Fitting a nanobody to a putative mercuric resistance regulator

This site asks a binder to satisfy acidic side chains, cover the greasy patches beside them and meet a loop bearing positive charge, all at once. Burying a charge without a partner is costly, so shape and polarity must agree. The target is a putative mercuric resistance operon regulatory protein from Bacteriovoracales, possibly just one domain of it. All structures and binding effects here are computed, not measured in a laboratory.

Target: MLVGELSKKLGIPSSTIRYYEKIDLIPKIRDNNGYRNYPEEVVDLLRLVITAKELGFTLAEIKEFSSLIQELGQDRGRIRKKLELKIEDIEAKIKELRQFKKNISKLLTAKCPL

Starting nanobody: QVQLQESGGGLVQSGGSLRLSCAASRNKIDIRPSGWYRQAPGNQRELVASISLLGTITYVDSVKGRFTISRDIAENTVYLQMNSLNPEDTAVYYCKGYAFRDGYIDAYWGKGTQVTVSS

Here is the predicted structure of the unmutated complex.
Amino acid sequence: MLVGELSKKLGIPSSTIRYYEKIDLIPKIRDNNGYRNYPEEVVDLLRLVITAKELGFTLAEIKEFSSLIQELGQDRGRIRKKLELKIEDIEAKIKELRQFKKNISKLLTAKCPL
Amino acid sequence: QVQLQESGGGLVQSGGSLRLSCAASRNKIDIRPSGWYRQAPGNQRELVASISLLGTITYVDSVKGRFTISRDIAENTVYLQMNSLNPEDTAVYYCKGYAFRDGYIDAYWGKGTQVTVSS
């Protein structure tokens, strides 16, 4: 998939995709006759990056996730353990968000004794 | 040495089934098999089916409902179940995989397995 198609599909500028590649949020693509053809594996990483950014993760946190995902194929016990710890951190945030949702919902369903 | 190994090709009658498998060599576990392409004589290689890093599955229209891609993460293996085969499915089927190395992503191809569907 060329960068223009990817930009349209993901709803982000081509310059943003190039910037993420430059700062190692996603892997670099080897050119083929001056064209970068983005494989589905990179599209998935981009979706993760975009989603994490929308959820309020810092750029540093997102870069760490992307690096760990890219290295997981080496099946190192240390890399897998690091990802498992990140999943636990995410579960804790989900629990906090569920509690926040319940608190906000009380404002909408606040009982009127009347 | 071959980095991706396909198996399960062969000769089958029209309406028959085959199951293809593709695994990375034991010493190349950083290569993740992700999809199947095919090439008939005189044609360009075309995508048949893929399963992405996060499990998004894509099929070419001509195989939808007949072919099923799946994977076994623990065995680092991708499968293609091919049902209701017809002569137009005759081709060499190639496994494609990816590896992340030195900040790059690179594609790797198997050597291919012949699938022949007789009338």

Numbering runs sequentially along each chain and follows no antibody scheme. Mutations are always in the binder, mostly in its recognition loops, CDR1 to CDR3. Each step modifies the current lead, the best design so far, and is compared with it.

1. Q: In CDR2, Ile51 grazes target Glu41, while Leu54 rests on target Asp44 and Leu48 and hydrogen-bonds to Asp44 through its backbone. In CDR3, Gly103 and Ile105 pair backbones with target Lys28, and Ile105 covers target Pro27, Pro39, Glu41 and Val42. Is I51S/L54A/G103L/I105V bad news for binding? A: Yes, very bad news, as predicted. No reliable complex emerges. Trimming hydrophobic side chains may cost packing, but the mutations cannot be judged separately.

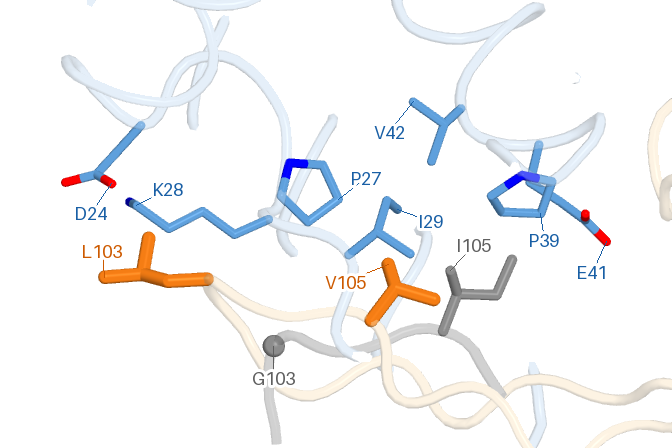
I105V and G103L near target Pro27, Lys28, Pro39 and Val42, with old side chains gray, new ones orange and target residues blue. In every panel, a dashed line is a polar contact in that particular model; the text counts only contacts that most of the models share.

2. Q: Ser34 in CDR1 and Ile51 lightly touch target Glu41, Thr56 in CDR2 brushes target Asp44 and Arg47, and Leu54 lies on target Asp44 and Leu48. Is S34N/I51L/L54D/T56P likely to strengthen binding? A: No, it is predicted to weaken it greatly. The model finds no convincing placement. A carboxylate beside target Asp44 is one plausible cause, and proline may also strain the loop.

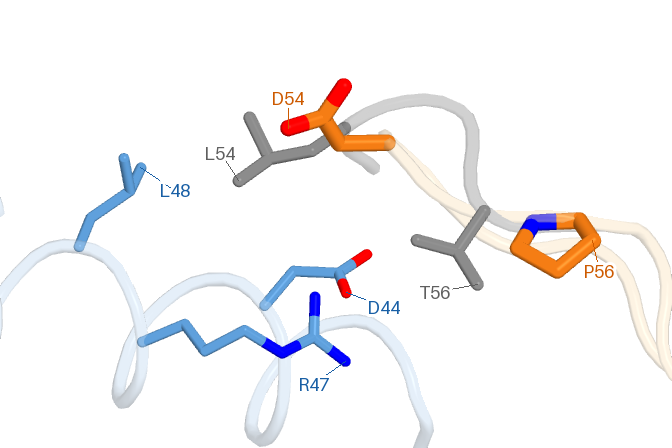
L54D and T56P with target Asp44, Arg47 and Leu48.

3. Q: Asp30 in CDR1 sits against target Gly73 and Gln74, and Ile105 covers the patch around target Pro39. Thr58 (CDR2) and Ala99 (CDR3) have no lasting partners. True or false: D30N/T58E/A99S/I105A changes binding very little. A: False; predicted binding deteriorates sharply. The binding geometry becomes uncertain. Alanine probably leaves the hydrophobic patch underfilled, though the other mutations may share the blame.

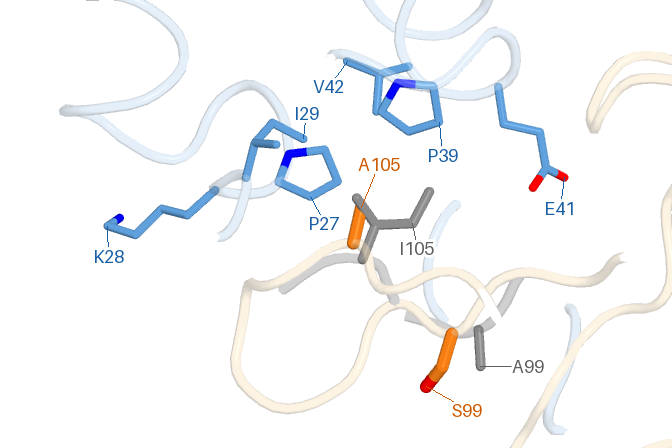
I105A and A99S with target Pro27, Pro39, Glu41 and Val42.

4. Q: Binder Asp30 presses on target Gly73 and Gln74. Will D30G let the binder engage more strongly? A: Yes, more strongly in the model, and this becomes the current lead. Glycine only skims those residues, so the benefit may come from removing a poorly accommodated charge or letting CDR1 relax.

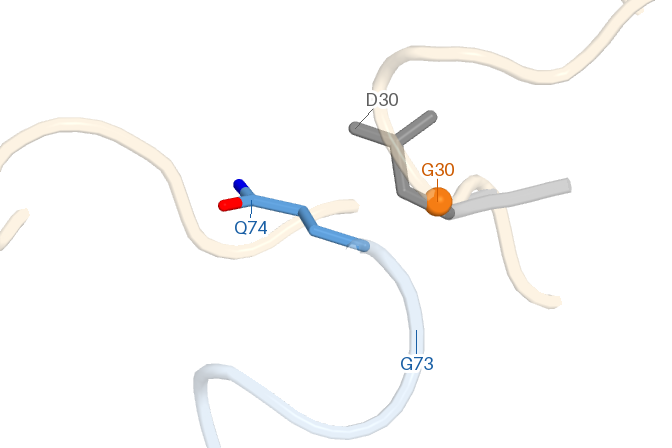
D30G beside target Gly73 and Gln74.

5. Q: In CDR1, Ile29 grazes target Gln74, and Arg32 no longer holds its starting salt bridge to target Glu41. Ser52 in CDR2 touches target Glu40 and hydrogen-bonds to Asp44. Phe100 in CDR3 lies on target Pro27, Leu45 and Gln70, its backbone bonding to Gln74. Does I29N/R32V/S52Y/F100M represent an improvement? A: No, a predicted regression. Tyr52 spreads over target Glu40, Glu41, Val43 and Asp44 but lacks serine's hydrogen bond, and Met100 misses target Leu45. These losses may outweigh new hydrogen bonds from binder Thr56 to target Asp44.

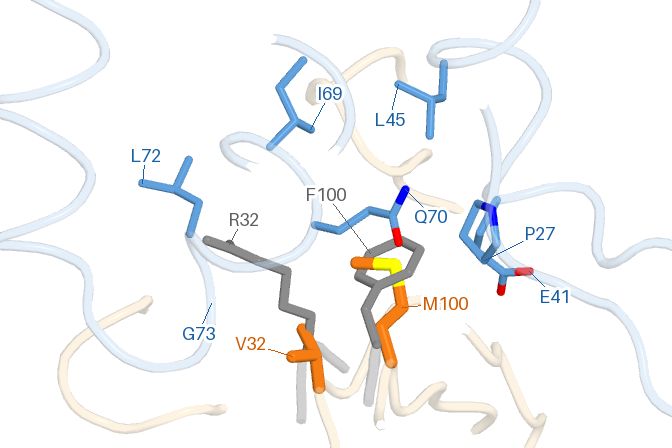
F100M and R32V with target Pro27, Glu41, Leu45 and Gln70.

6. Q: Leu54 contacts target Asp44 and Leu48, while Arg101 in CDR3 just reaches target Gln74. Assuming L54R/R101H were built, would it beat the current lead? A: Probably not; it is predicted to fall far short. No dependable pose is found. Arginine might seem a match for target Asp44, but it also brings charge near target Leu48 and Arg47. The histidine's share is unknown.

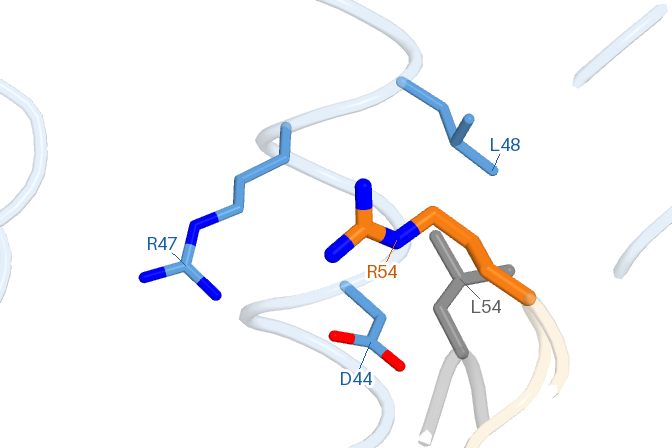
L54R with target Asp44, Arg47 and Leu48.

7. Q: Ser52 and Leu54 both hydrogen-bond to target Asp44, and they touch target Glu40 and Leu48, respectively. Thr58 has no partner, and Asp106 in CDR3 forms a salt bridge with target Arg30. Is S52G/L54F/T58K/D106E bad news for binding? A: No, the prediction is good news, and all four mutations enter the current lead. Both hydrogen bonds go, but Phe54 extends its packing to target Ile69, Lys58 pairs with target Glu40, and Glu106 keeps the salt bridge. Binder Arg32 also bonds to the backbone of target Ile69 and Gln70. Broader hydrophobic cover plausibly helps, though no single mutation can claim the gain.

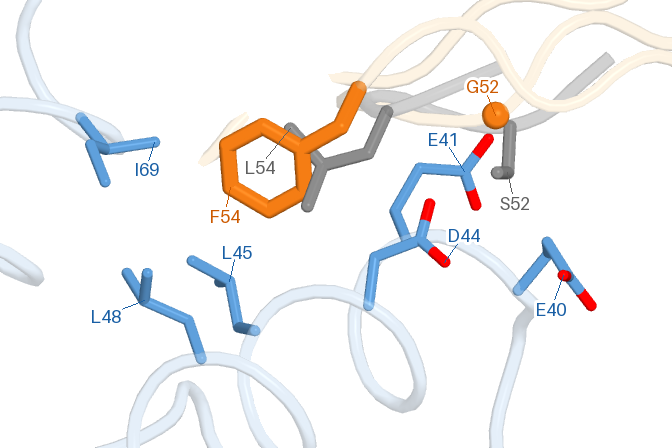
L54F and S52G with target Glu40, Asp44, Leu48 and Ile69.

8. Q: Tyr104 in CDR3 lies along the target's loop at Lys28, Ile29 and Arg30. Is Y104M likely to strengthen binding? A: No, it is probably neutral by prediction, so tyrosine stays. Methionine loses target Ile29 but still meets Lys28 and Arg30, suggesting that their long side chains need no aromatic partner.

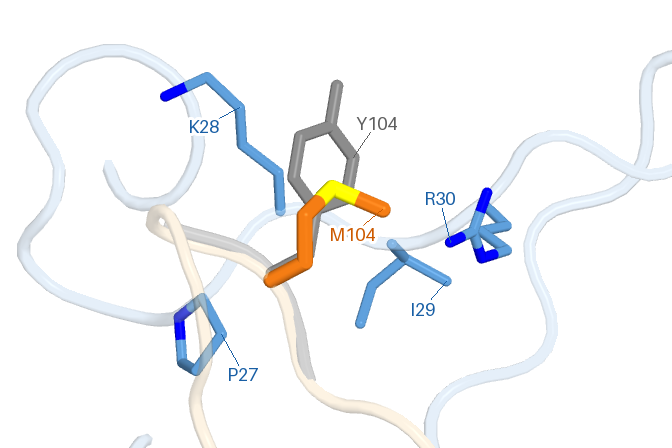
Y104M beside target Lys28, Ile29 and Arg30.

9. Q: Lys58 makes a salt bridge with target Glu40. True or false: K58N changes binding very little. A: True, as computed, and the current lead keeps lysine. Asn58 hydrogen-bonds to target Glu40, and binder Ser50 joins in. Neutral donors apparently serve this carboxylate about as well as a positive charge.

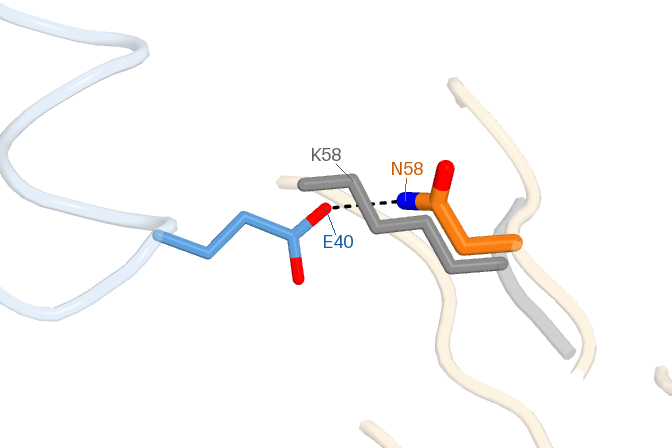
K58N beside target Glu40.

10. Q: Binder Ile29 and Gly30 skim the target around Gln74, Phe54 covers target Asp44, Leu48 and Ile69, and Glu106 pairs with target Arg30. Will I29P/G30N/F54L/E106D let the binder engage more strongly? A: No, far less strongly in the model. Asn30 rests on target Gln74 and Asp106 keeps the salt bridge. Leu54 regains its backbone bond but loses target Ile69, and binder Arg32 loses its bonds to the target backbone. A reshaped CDR1 and thinner packing may both contribute.

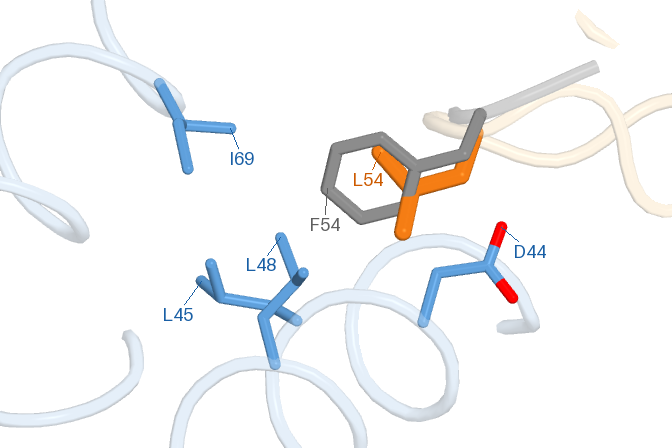
F54L with target Asp44, Leu45, Leu48 and Ile69.

11. Q: Ile105 covers target Pro27, Pro39, Glu41 and Val42 and pairs backbones with Lys28. Does I105F represent an improvement? A: No; predicted binding is neither better nor worse, and isoleucine stays. The ring gives up target Pro27 but keeps the other contacts, so this patch seems to accept a larger hydrophobe without rewarding it.

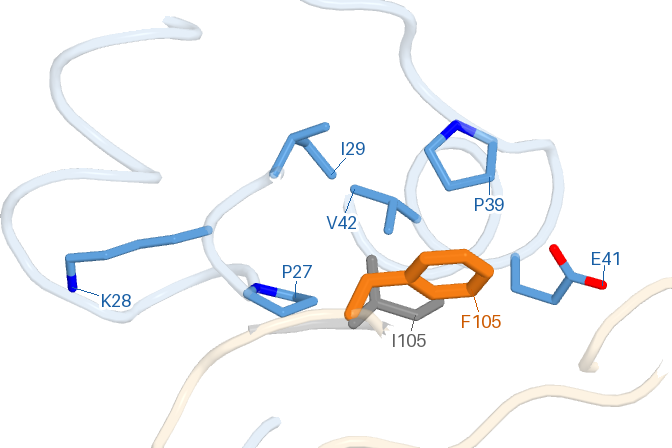
I105F with target Pro27, Lys28, Pro39, Glu41 and Val42.

12. Q: Neither Arg101 nor Ala107 in CDR3 has a persistent target contact. Assuming R101P/A107L were built, would it beat the current lead? A: Most likely yes, by prediction, and both mutations are carried forward. Leu107 settles on target Pro39, while binder Lys96 pairs with target Glu41 and binder Ser50 bonds to target Glu40. Binder Phe100 loses its backbone bond to target Gln74. Pro101 has no steady partner but may stiffen the loop, so either mutation could be responsible.

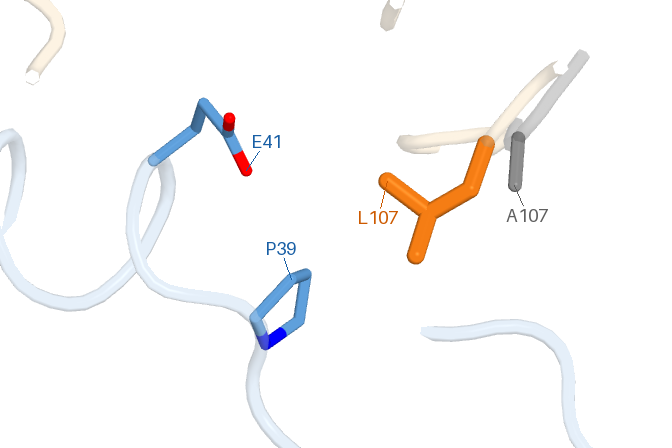
A107L with target Pro39 and Glu41.

13. Q: Gly30 grazes target Gly73 and Gln74, and Arg32 touches target Gly73 and bonds to the backbone of Ile69 and Gln70. In CDR3, Tyr98 rests on target Glu41, and Tyr104 on target Lys28 and Arg30. Is G30N/R32S/Y98W/Y104D bad news for binding? A: Yes, the predicted loss is large. No trustworthy complex forms in the model. Serine is probably too short to replace arginine's bonds, and aspartate offers little packing surface, but neither effect is isolated.

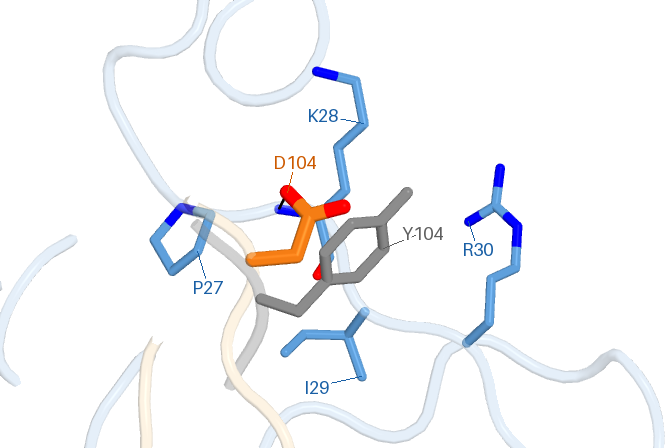
Y104D with target Pro27, Lys28, Ile29 and Arg30.

14. Q: Lys96 in CDR3 pairs with target Glu41, and Phe100 sits on target Pro27, Leu45 and Gln70. Is K96R/F100Y likely to strengthen binding? A: No, it probably weakens it, according to the model. Arg96 preserves the salt bridge, but Tyr100 loses target Leu45 and binder Phe54 loses target Ile69. The hydroxyl may suit this greasy spot poorly, or the bulkier arginine may shift the fit.

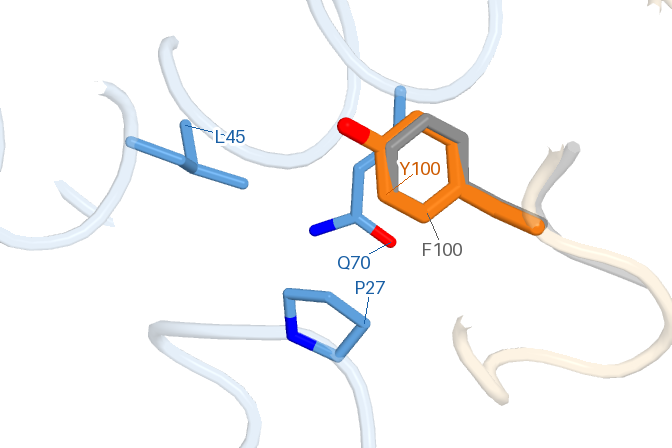
F100Y with target Pro27, Leu45 and Gln70.

15. Q: Leu53 in CDR2 nestles against target Asp44, Leu45 and Ile69, its backbone bonding to Asp44. True or false: L53F changes binding very little. A: False; computed binding deteriorates. Phe53 keeps these contacts and adds target Glu41, yet binder Ser50 loses target Glu40 and binder Phe54 loses target Ile69. The larger ring seems to displace its neighbors.

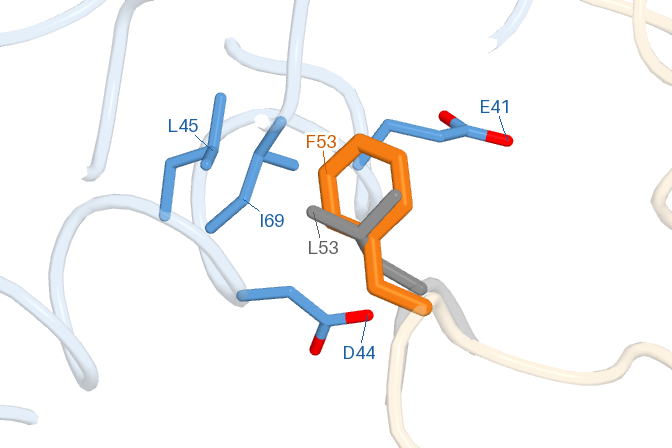
L53F with target Glu41, Asp44, Leu45 and Ile69.

16. Q: Binder Ile29 and Gly30 still brush target Gln74, Phe54 spans target Asp44, Leu48 and Ile69, and Glu106 meets target Arg30. Will I29P/G30D/F54L/E106D let the binder engage more strongly? A: No, less strongly, as modelled. Asp30 rests on target Gln74 and the salt bridge survives, but Leu54 leaves target Asp44. Binder Ser34 loses its hydrogen bond to target Glu41, and binder Phe100 loses target Leu45. Undoing step 4 may explain part of the decline.

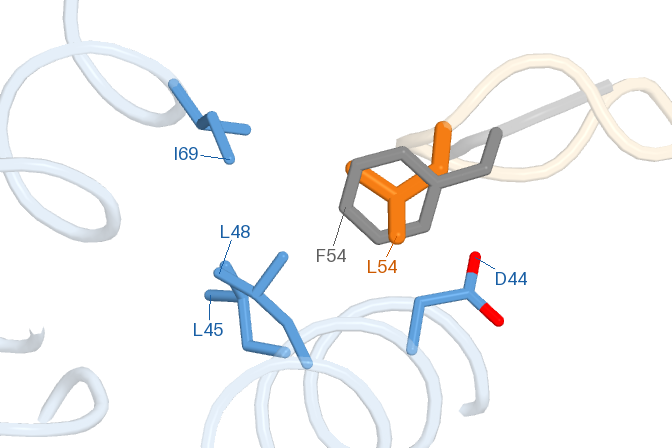
F54L against target Asp44, Leu48 and Ile69.

17. Q: Leu53 touches target Asp44, Leu45 and Ile69, Lys96 and Tyr98 meet target Glu41, and Gly103 pairs backbones with target Lys28. Does L53P/K96P/Y98I/G103N represent an improvement? A: No, a large predicted regression. The variant cannot be placed with confidence. Proline cannot donate a backbone hydrogen bond at 53 or form a salt bridge at 96, and asparagine may crowd position 103; any of these could matter.

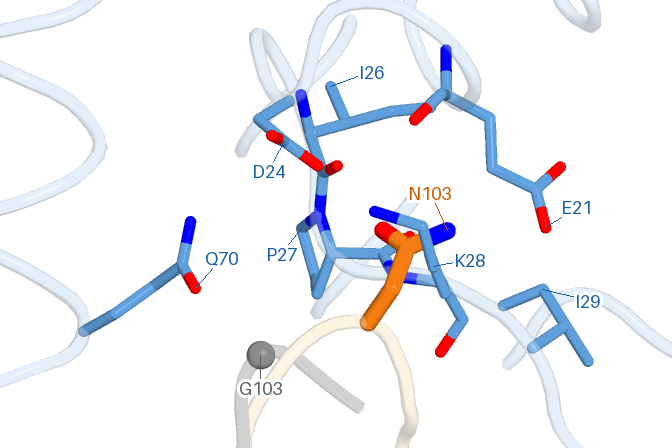
G103N, with the variant laid onto the earlier design's pose, near target Pro27, Lys28 and Ile29.

The best design is the one from step 12, carrying D30G/S52G/L54F/T58K/R101P/D106E/A107L. Its interface is modelled confidently, and it is predicted to bind far better than the start.

Final nanobody: QVQLQESGGGLVQSGGSLRLSCAASRNKIGIRPSGWYRQAPGNQRELVASIGLFGTIKYVDSVKGRFTISRDIAENTVYLQMNSLNPEDTAVYYCKGYAFPDGYIELYWGKGTQVTVSS

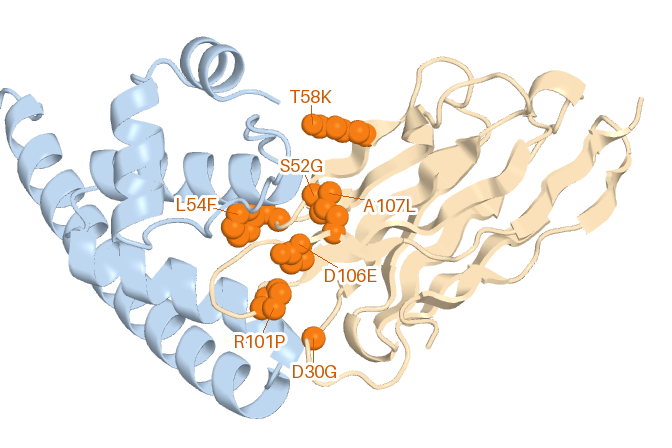
The final complex, with the target pale blue, the binder pale orange and side chains that differ from the start as orange spheres.

What does this target want? The predictions favor fitted hydrophobic side chains: binder Leu53 and Phe54 over target Leu45, Leu48 and Ile69, Phe100 on target Pro27 and Leu45, and isoleucine or phenylalanine at 105, with Leu107, around target Pro39. Along the target's loop, they favor backbone pairing from Gly103 and residue 105 to Lys28, tyrosine or methionine at 104, and an acid at 106 facing Arg30.

The target's acids are best met by donors: binder Ser50 and lysine or asparagine at 58 for Glu40, Ser34 and Lys96 for Glu41, and the Leu53 backbone for Asp44. In CDR1, the favored design has glycine at 30 and Arg32 reaching the target backbone.

The predictions argue against phenylalanine at 53 and aspartate at 30. Less firmly, since these come only in combinations, they discourage charge at 54, smaller side chains at 105, methionine or tyrosine at 100, and proline at 53 or 96.